The starting design is a helical minibinder of 82 residues, set against a bacterial Primase C-terminal 2 domain-containing protein. All structures and outcomes here are computed predictions, untested by experiment.

Target sequence: MTFNEYKLSLSQNSPPKNLNDLLIALWYDAKGDPSTDEASWDKVHKITQDISGKDAAWVHAYLHRKEGDSGNASYWYSRAGKQFSNKTLDEEWEEIVKALLNR

Starting binder: SPALDRKLDELIRENERLIAAMKRNPGDVEAHEEKYMAQKGLLFLLRKMDRAAGNSTEATRRRLAEAQKLLDEAEAILEELQ

Backbone model:
């Protein structure tokens, strides 16, 4: 599926089928605010528990940066093999989603 | 709130399992550190949710303190393993 199709899917009540878990977590993160939305928190939490690797670390880094947890974000950027991002949160979200869709 | 308390109870159980795993498998230092950092981030988020609600209960504050106490214990174990 393309990035434009993924982004348009945010108008629906559930994520597209056949997405990997990281794309599902980023979908729920964009759909709601995990700090105030229980369903978004539950989906994002499952990602942080059960997935490892550089892509998961990059998603962790983004989420902690978004929450204002810069120290934790720095740890996860390092695990992802990336520098701390200077992009807007929306720009980095798009970057991660595009990368994951091209895997 | 009851939903926040359920999330905190889950986090407490996860922190207890982390400590048990550190004692059972002390050689897995990198994996334990990753889990510890993930749990720190989740507690940071749950504290933020509690502050945003503006209506913290004693039951929620006790859970936050318990989750933090377990993370402090996990941090001490990690320092000994490194």

The binder's second helix makes most of the contacts, lying across target Trp41, His45, Tyr75 and Trp76 and forming salt bridges with target Glu67 and Arg79. Its first helix reaches target Glu38, Trp41, His45 and Gln49. Each mutant makes one change to the binder, starting from the best design so far.

## Mutant 1

Problem: What does changing Lys35 to Tyr do?

Solution: It brings a large predicted loss. Lys35, on the second helix, only grazes target Gln49, so its contacts do not explain why the mutant has no reliable pose.

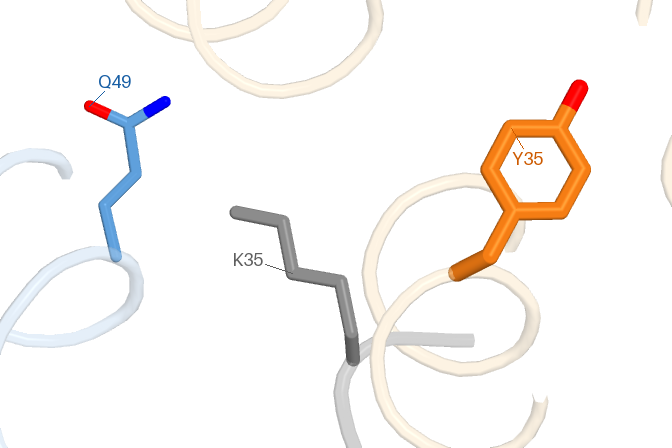
Lys35 to Tyr, overlaid on the earlier pose near target Gln49, with the old side chain gray, the new one orange and target residues blue. These views use one predicted model apiece and draw its polar contacts as dashes; some don't hold up in repeat predictions, and the text doesn't count them.

## Mutant 2

Problem: How does Glu33 to Pro fare?

Solution: Computed binding falls sharply, and the binder's placement becomes uncertain. Glu33 rests against target Tyr75; proline may both give up that contact and distort the second helix.

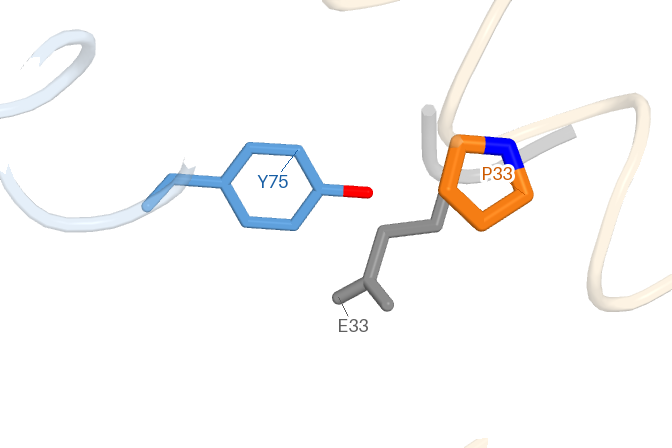
Glu33 to Pro, beside target Tyr75.

## Mutant 3

Problem: What follows from Glu14 to Tyr, on the first helix?

Solution: Computed binding goes up, and the change is kept. Glu14 hydrogen-bonds to target His45 and Gln49, whereas tyrosine lies against target Gln49 and hydrogen-bonds to target Asp50. The ring probably helps by adding packing surface while its hydroxyl supplies a polar contact.

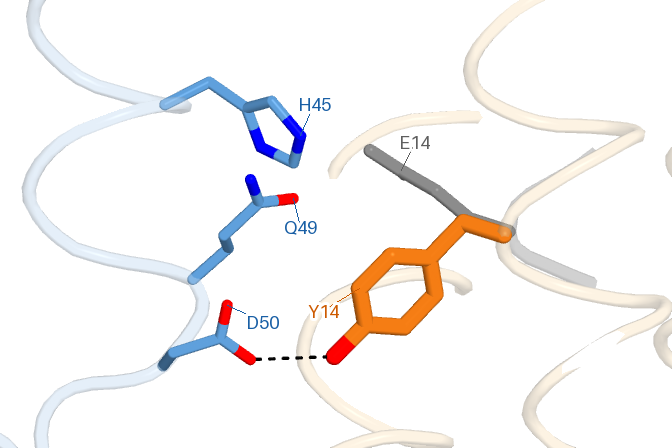
Glu14 to Tyr, with target His45, Gln49 and Asp50.

## Mutant 4

Problem: With Tyr14 in place, what does Lys48 to Met do?

Solution: The predicted loss is large, with no dependable pose. Lys48 forms a salt bridge with target Glu67 and a hydrogen bond to its backbone. Methionine can make neither, which likely accounts for the result.

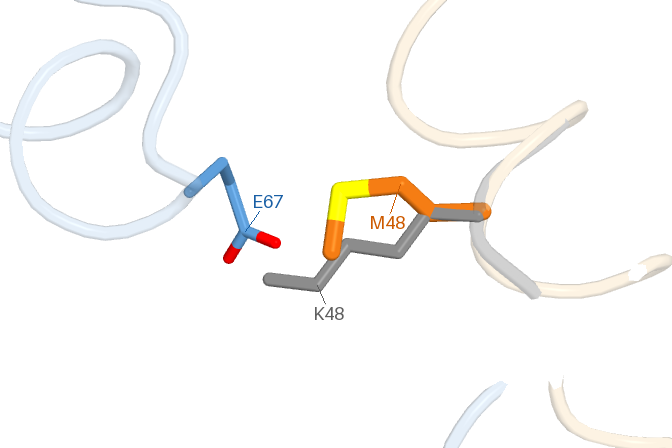
Lys48 to Met, overlaid on the earlier pose beside target Glu67.

## Mutant 5

Problem: How does the design respond to Gly41 to Tyr?

Solution: Computed binding drops steeply. Gly41, on the second helix, lightly brushes target His64, Asp69 and Asn72. The mutant cannot be placed reliably, perhaps because there is no room for a ring.

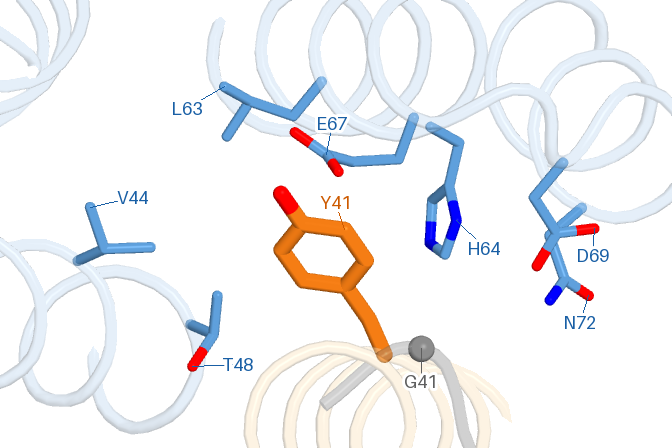
Gly41 to Tyr, among target residues including His64, Asp69 and Asn72.

## Mutant 6

Problem: What is the effect of Glu33 to Gln?

Solution: A large predicted loss follows, leaving the pose unresolved. Glutamine is close to glutamate in size, so packing against target Tyr75 does not readily explain this. The missing charge may matter.

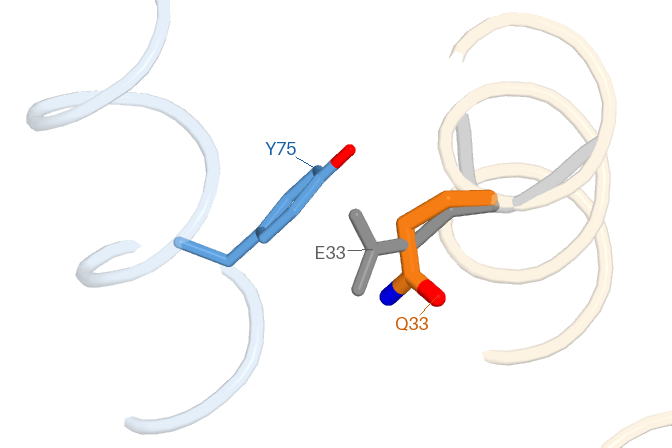
Glu33 to Gln, overlaid on the earlier pose beside target Tyr75.

## Mutant 7

Problem: Does Met37 to Ile alter computed binding?

Solution: It goes far down, and no clear pose emerges. Met37 nestles against target Asn72, Tyr75 and Trp76, with a backbone hydrogen bond to that asparagine. Shorter, branched isoleucine probably cannot follow this surface as flexible methionine does.

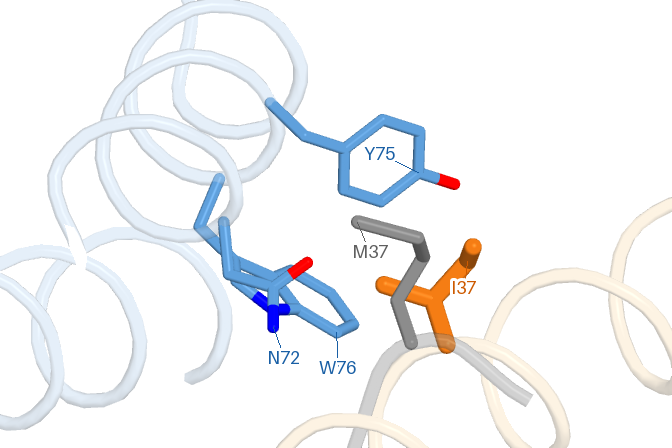
Met37 to Ile, with target Asn72, Tyr75 and Trp76.

## Mutant 8

Problem: What comes of Phe44 to Leu?

Solution: The result is a large predicted loss and an uncertain placement. Phe44 covers target Glu67, Gly68 and Asp69, where a helix runs into a loop. Leucine may lack the broad, flat face this patch needs.

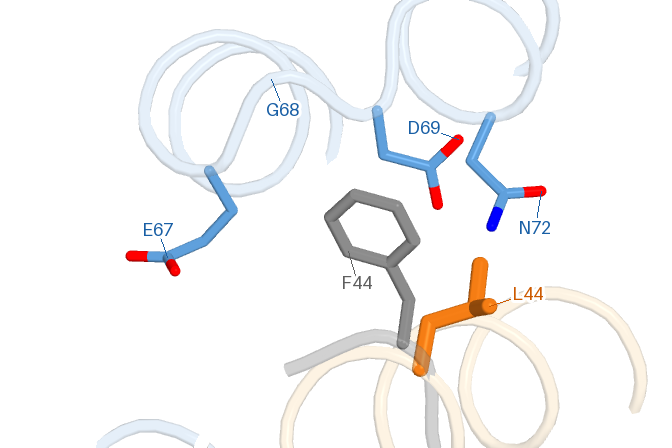
Phe44 to Leu, with target Glu67, Gly68, Asp69 and Asn72.

## Mutant 9

Problem: How does Glu30 to Thr turn out?

Solution: Computed binding goes down greatly, with no trustworthy pose. Glu30 lies against target Arg79 and forms a salt bridge with it, which short, neutral threonine presumably cannot replace.

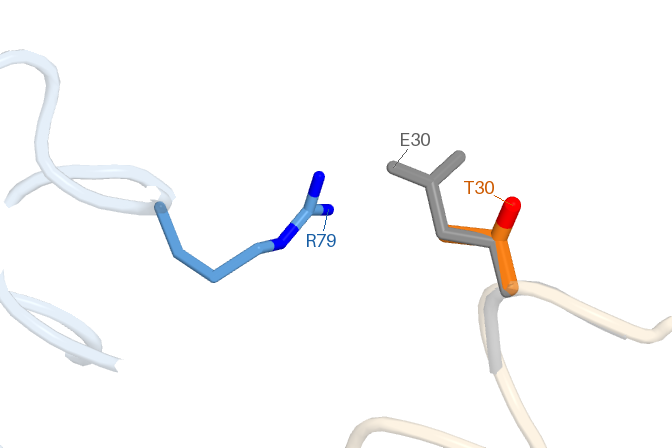
Glu30 to Thr, overlaid on the earlier pose beside target Arg79.

## Mutant 10

Problem: What happens with Phe44 to Tyr?

Solution: It gives a large predicted loss, and the pose is in doubt. The ring that covers target Glu67, Gly68 and Asp69 gains only a hydroxyl. Together with the leucine result, this suggests a close fit specific to phenylalanine.

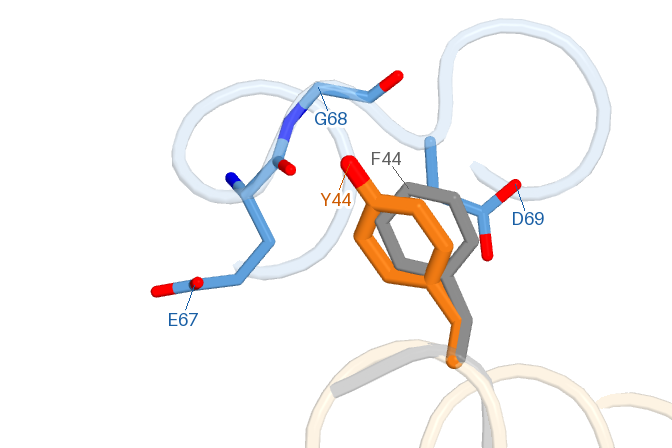
Phe44 to Tyr, overlaid on the earlier pose near target Glu67, Gly68 and Asp69.

## Mutant 11

Problem: Where does Leu42 to Val leave the design?

Solution: Computed binding stays about level, and the change is not kept. Valine, like leucine, sits against target His45, so a smaller nonpolar group seems tolerated. A salt bridge also appears between binder Glu10 and target Lys46.

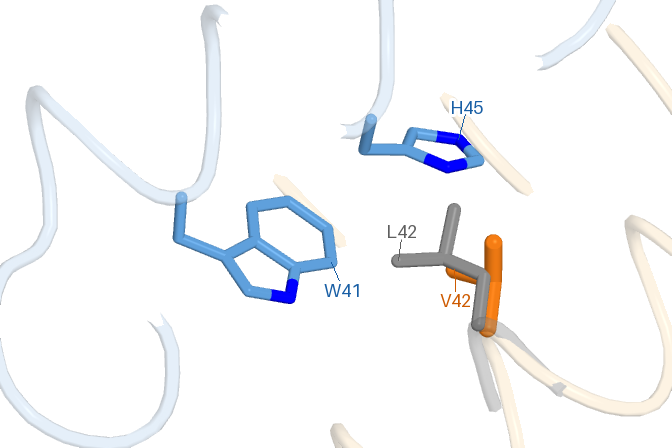
Leu42 to Val, with target Trp41 and His45.

## Mutant 12

Problem: And what about Leu42 to Lys?

Solution: Computed binding falls a long way, with no settled pose. Leucine presses against target His45, and a positive charge may be costly to bury there.

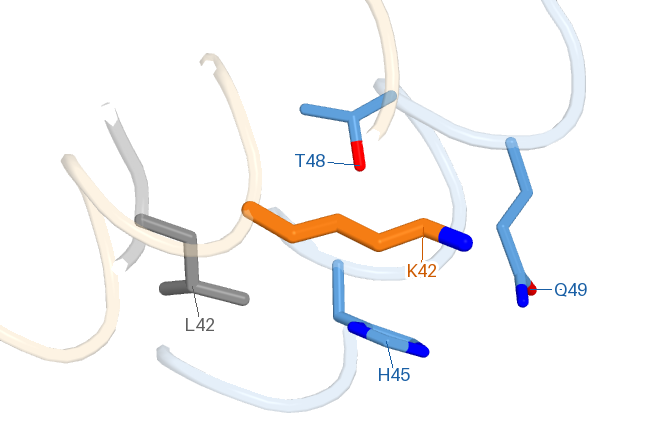
Leu42 to Lys, with target His45, Thr48 and Gln49.

## Mutant 13

Problem: What does Ala3 to Tyr do, early in the first helix?

Solution: It causes a large predicted loss. Alanine makes only glancing contact with target Glu38, and the mutant has no reliable placement, so the contacts leave the cause unclear.

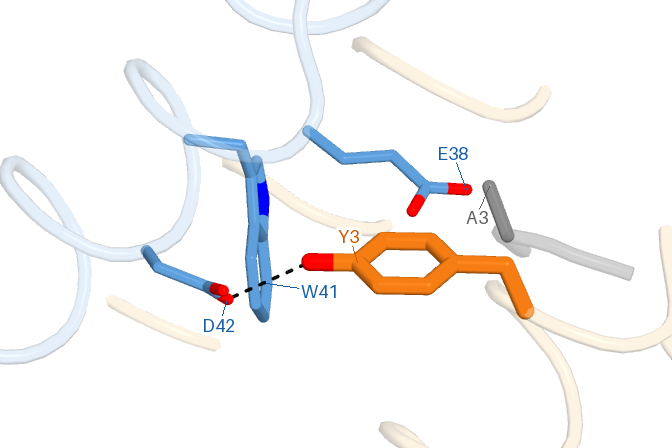
Ala3 to Tyr, with target Glu38, Trp41 and Asp42.

## Mutant 14

Problem: How does Glu33 to Phe compare with the best design so far?

Solution: Computed binding is far lower. A ring could in principle stack on target Tyr75, where Glu33 rests, but no convincing pose results. Proline, glutamine and phenylalanine all remove the negative charge, a possible common cause.

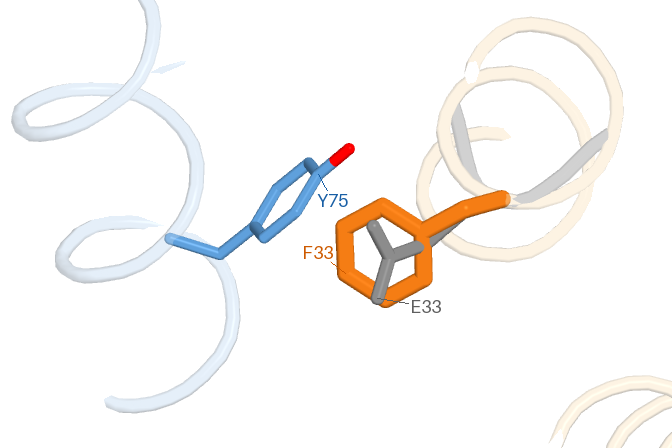
Glu33 to Phe, overlaid on the earlier pose beside target Tyr75.

## Mutant 15

Problem: What is the outcome of Leu45 to Arg?

Solution: It is a predicted gain, carried forward alongside Tyr14. Arginine retains leucine's packing against target Trp41 and Glu67 and adds a salt bridge to the latter. Its long chain seems to stand in for leucine while its charged tip suits the acidic surroundings. Binder Glu10 also pairs with target Lys46, though that contact arises in mutant 11 without a gain.

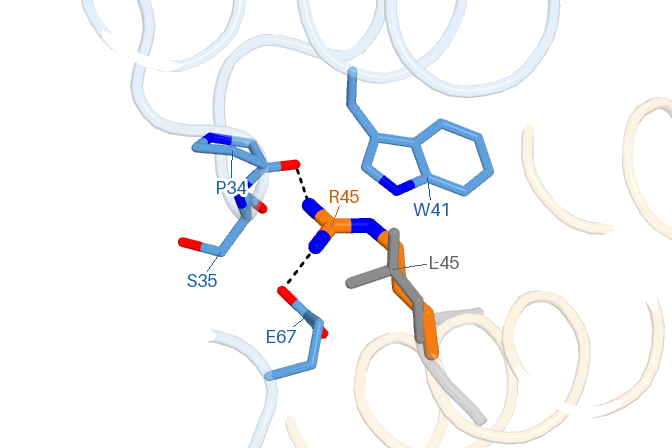
Leu45 to Arg, with target Pro34, Ser35, Trp41 and Glu67.

## Mutant 16

Problem: With Tyr14 and Arg45 in place, how does Leu42 to Tyr fare?

Solution: Computed binding rises, making this the best design so far. Tyrosine preserves leucine's contacts with target Trp41 and His45 and adds a hydrogen bond to target Asp42, a plausible source of the gain. Elsewhere, binder Met49 comes to rest on target Glu38, while binder Arg45 stops packing against target Glu67 but keeps the salt bridge.

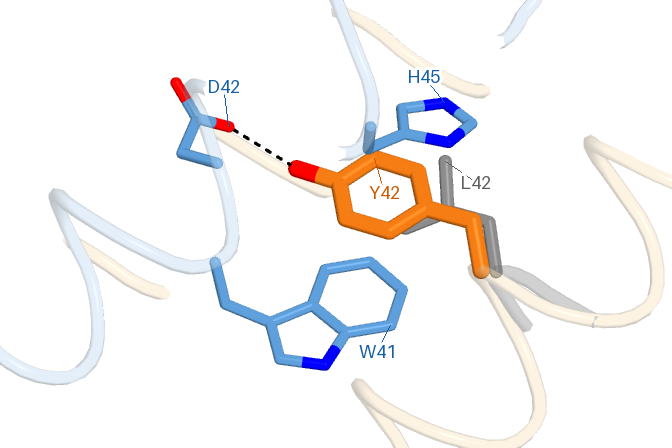
Leu42 to Tyr, with target Trp41, Asp42 and His45.

## Mutant 17

Problem: What results from Glu34 to Ile?

Solution: The predicted loss is large, so Glu34 stays. Glutamate lies against target Trp76 and forms a salt bridge with target Arg79. Isoleucine touches both, plus target Ser52, but cannot pair charges, and binder Arg45 also loses a salt bridge to target Asp37.

Those losses apparently outweigh the new contacts elsewhere: binder Glu33 pairs with target Arg79, binder Lys35 leans on target Asp50, and binder Gln39 hydrogen-bonds to target His45.

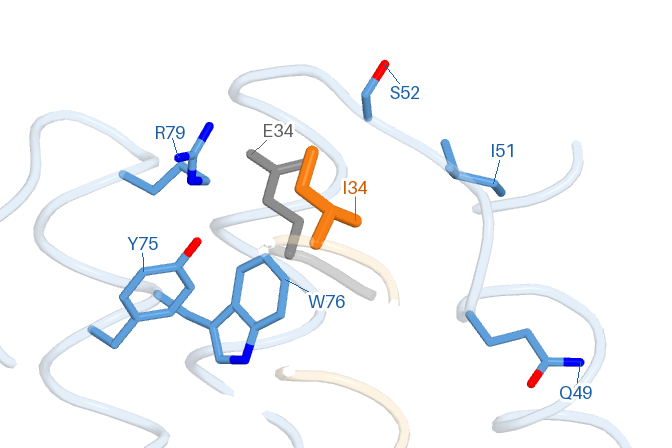
Glu34 to Ile, among target residues including Ser52, Trp76 and Arg79.

## The best design

Mutant 16 is the best overall, combining Glu14 to Tyr, Leu45 to Arg and Leu42 to Tyr. It shows a large predicted gain over the start, and its interface is modelled with confidence.

Final binder: SPALDRKLDELIRYNERLIAAMKRNPGDVEAHEEKYMAQKGYLFRLRKMDRAAGNSTEATRRRLAEAQKLLDEAEAILEELQ

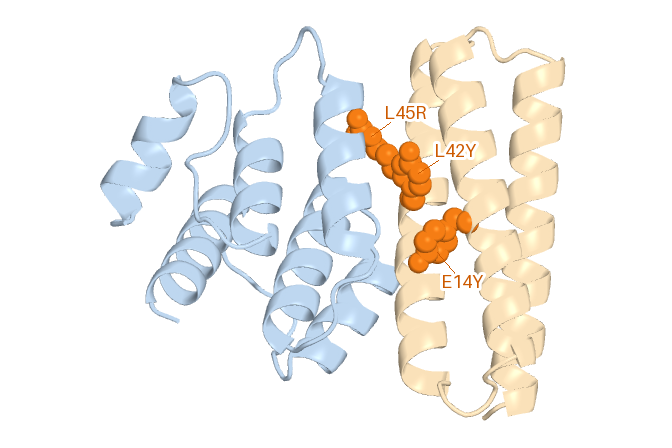
The whole final complex, with the target pale blue, the binder pale orange and side chains that differ from the start as orange spheres.

## What the target wants

The predictions favor side chains that pack against the target while offering a polar tip to one of its acidic residues. Binder Tyr14 does this with target Asp50, binder Tyr42 with target Asp42, and binder Arg45 with target Asp37 and Glu67.

Along the binder's second helix, they favor keeping flexible Met37 against the target's aromatic pair, Tyr75 and Trp76, and binder Phe44 over the target loop at Gly68. They also prefer glutamate at binder positions 30, 33 and 34, toward target Tyr75 and Arg79, and a positive binder Lys48 facing target Glu67.

On the binder, the predictions argue against removing those charges, putting lysine at position 42, or placing tyrosine at the lightly contacting positions 3, 35 and 41. Chemical similarity is no safeguard either, since even Glu33 to Gln and Phe44 to Tyr bring large predicted losses.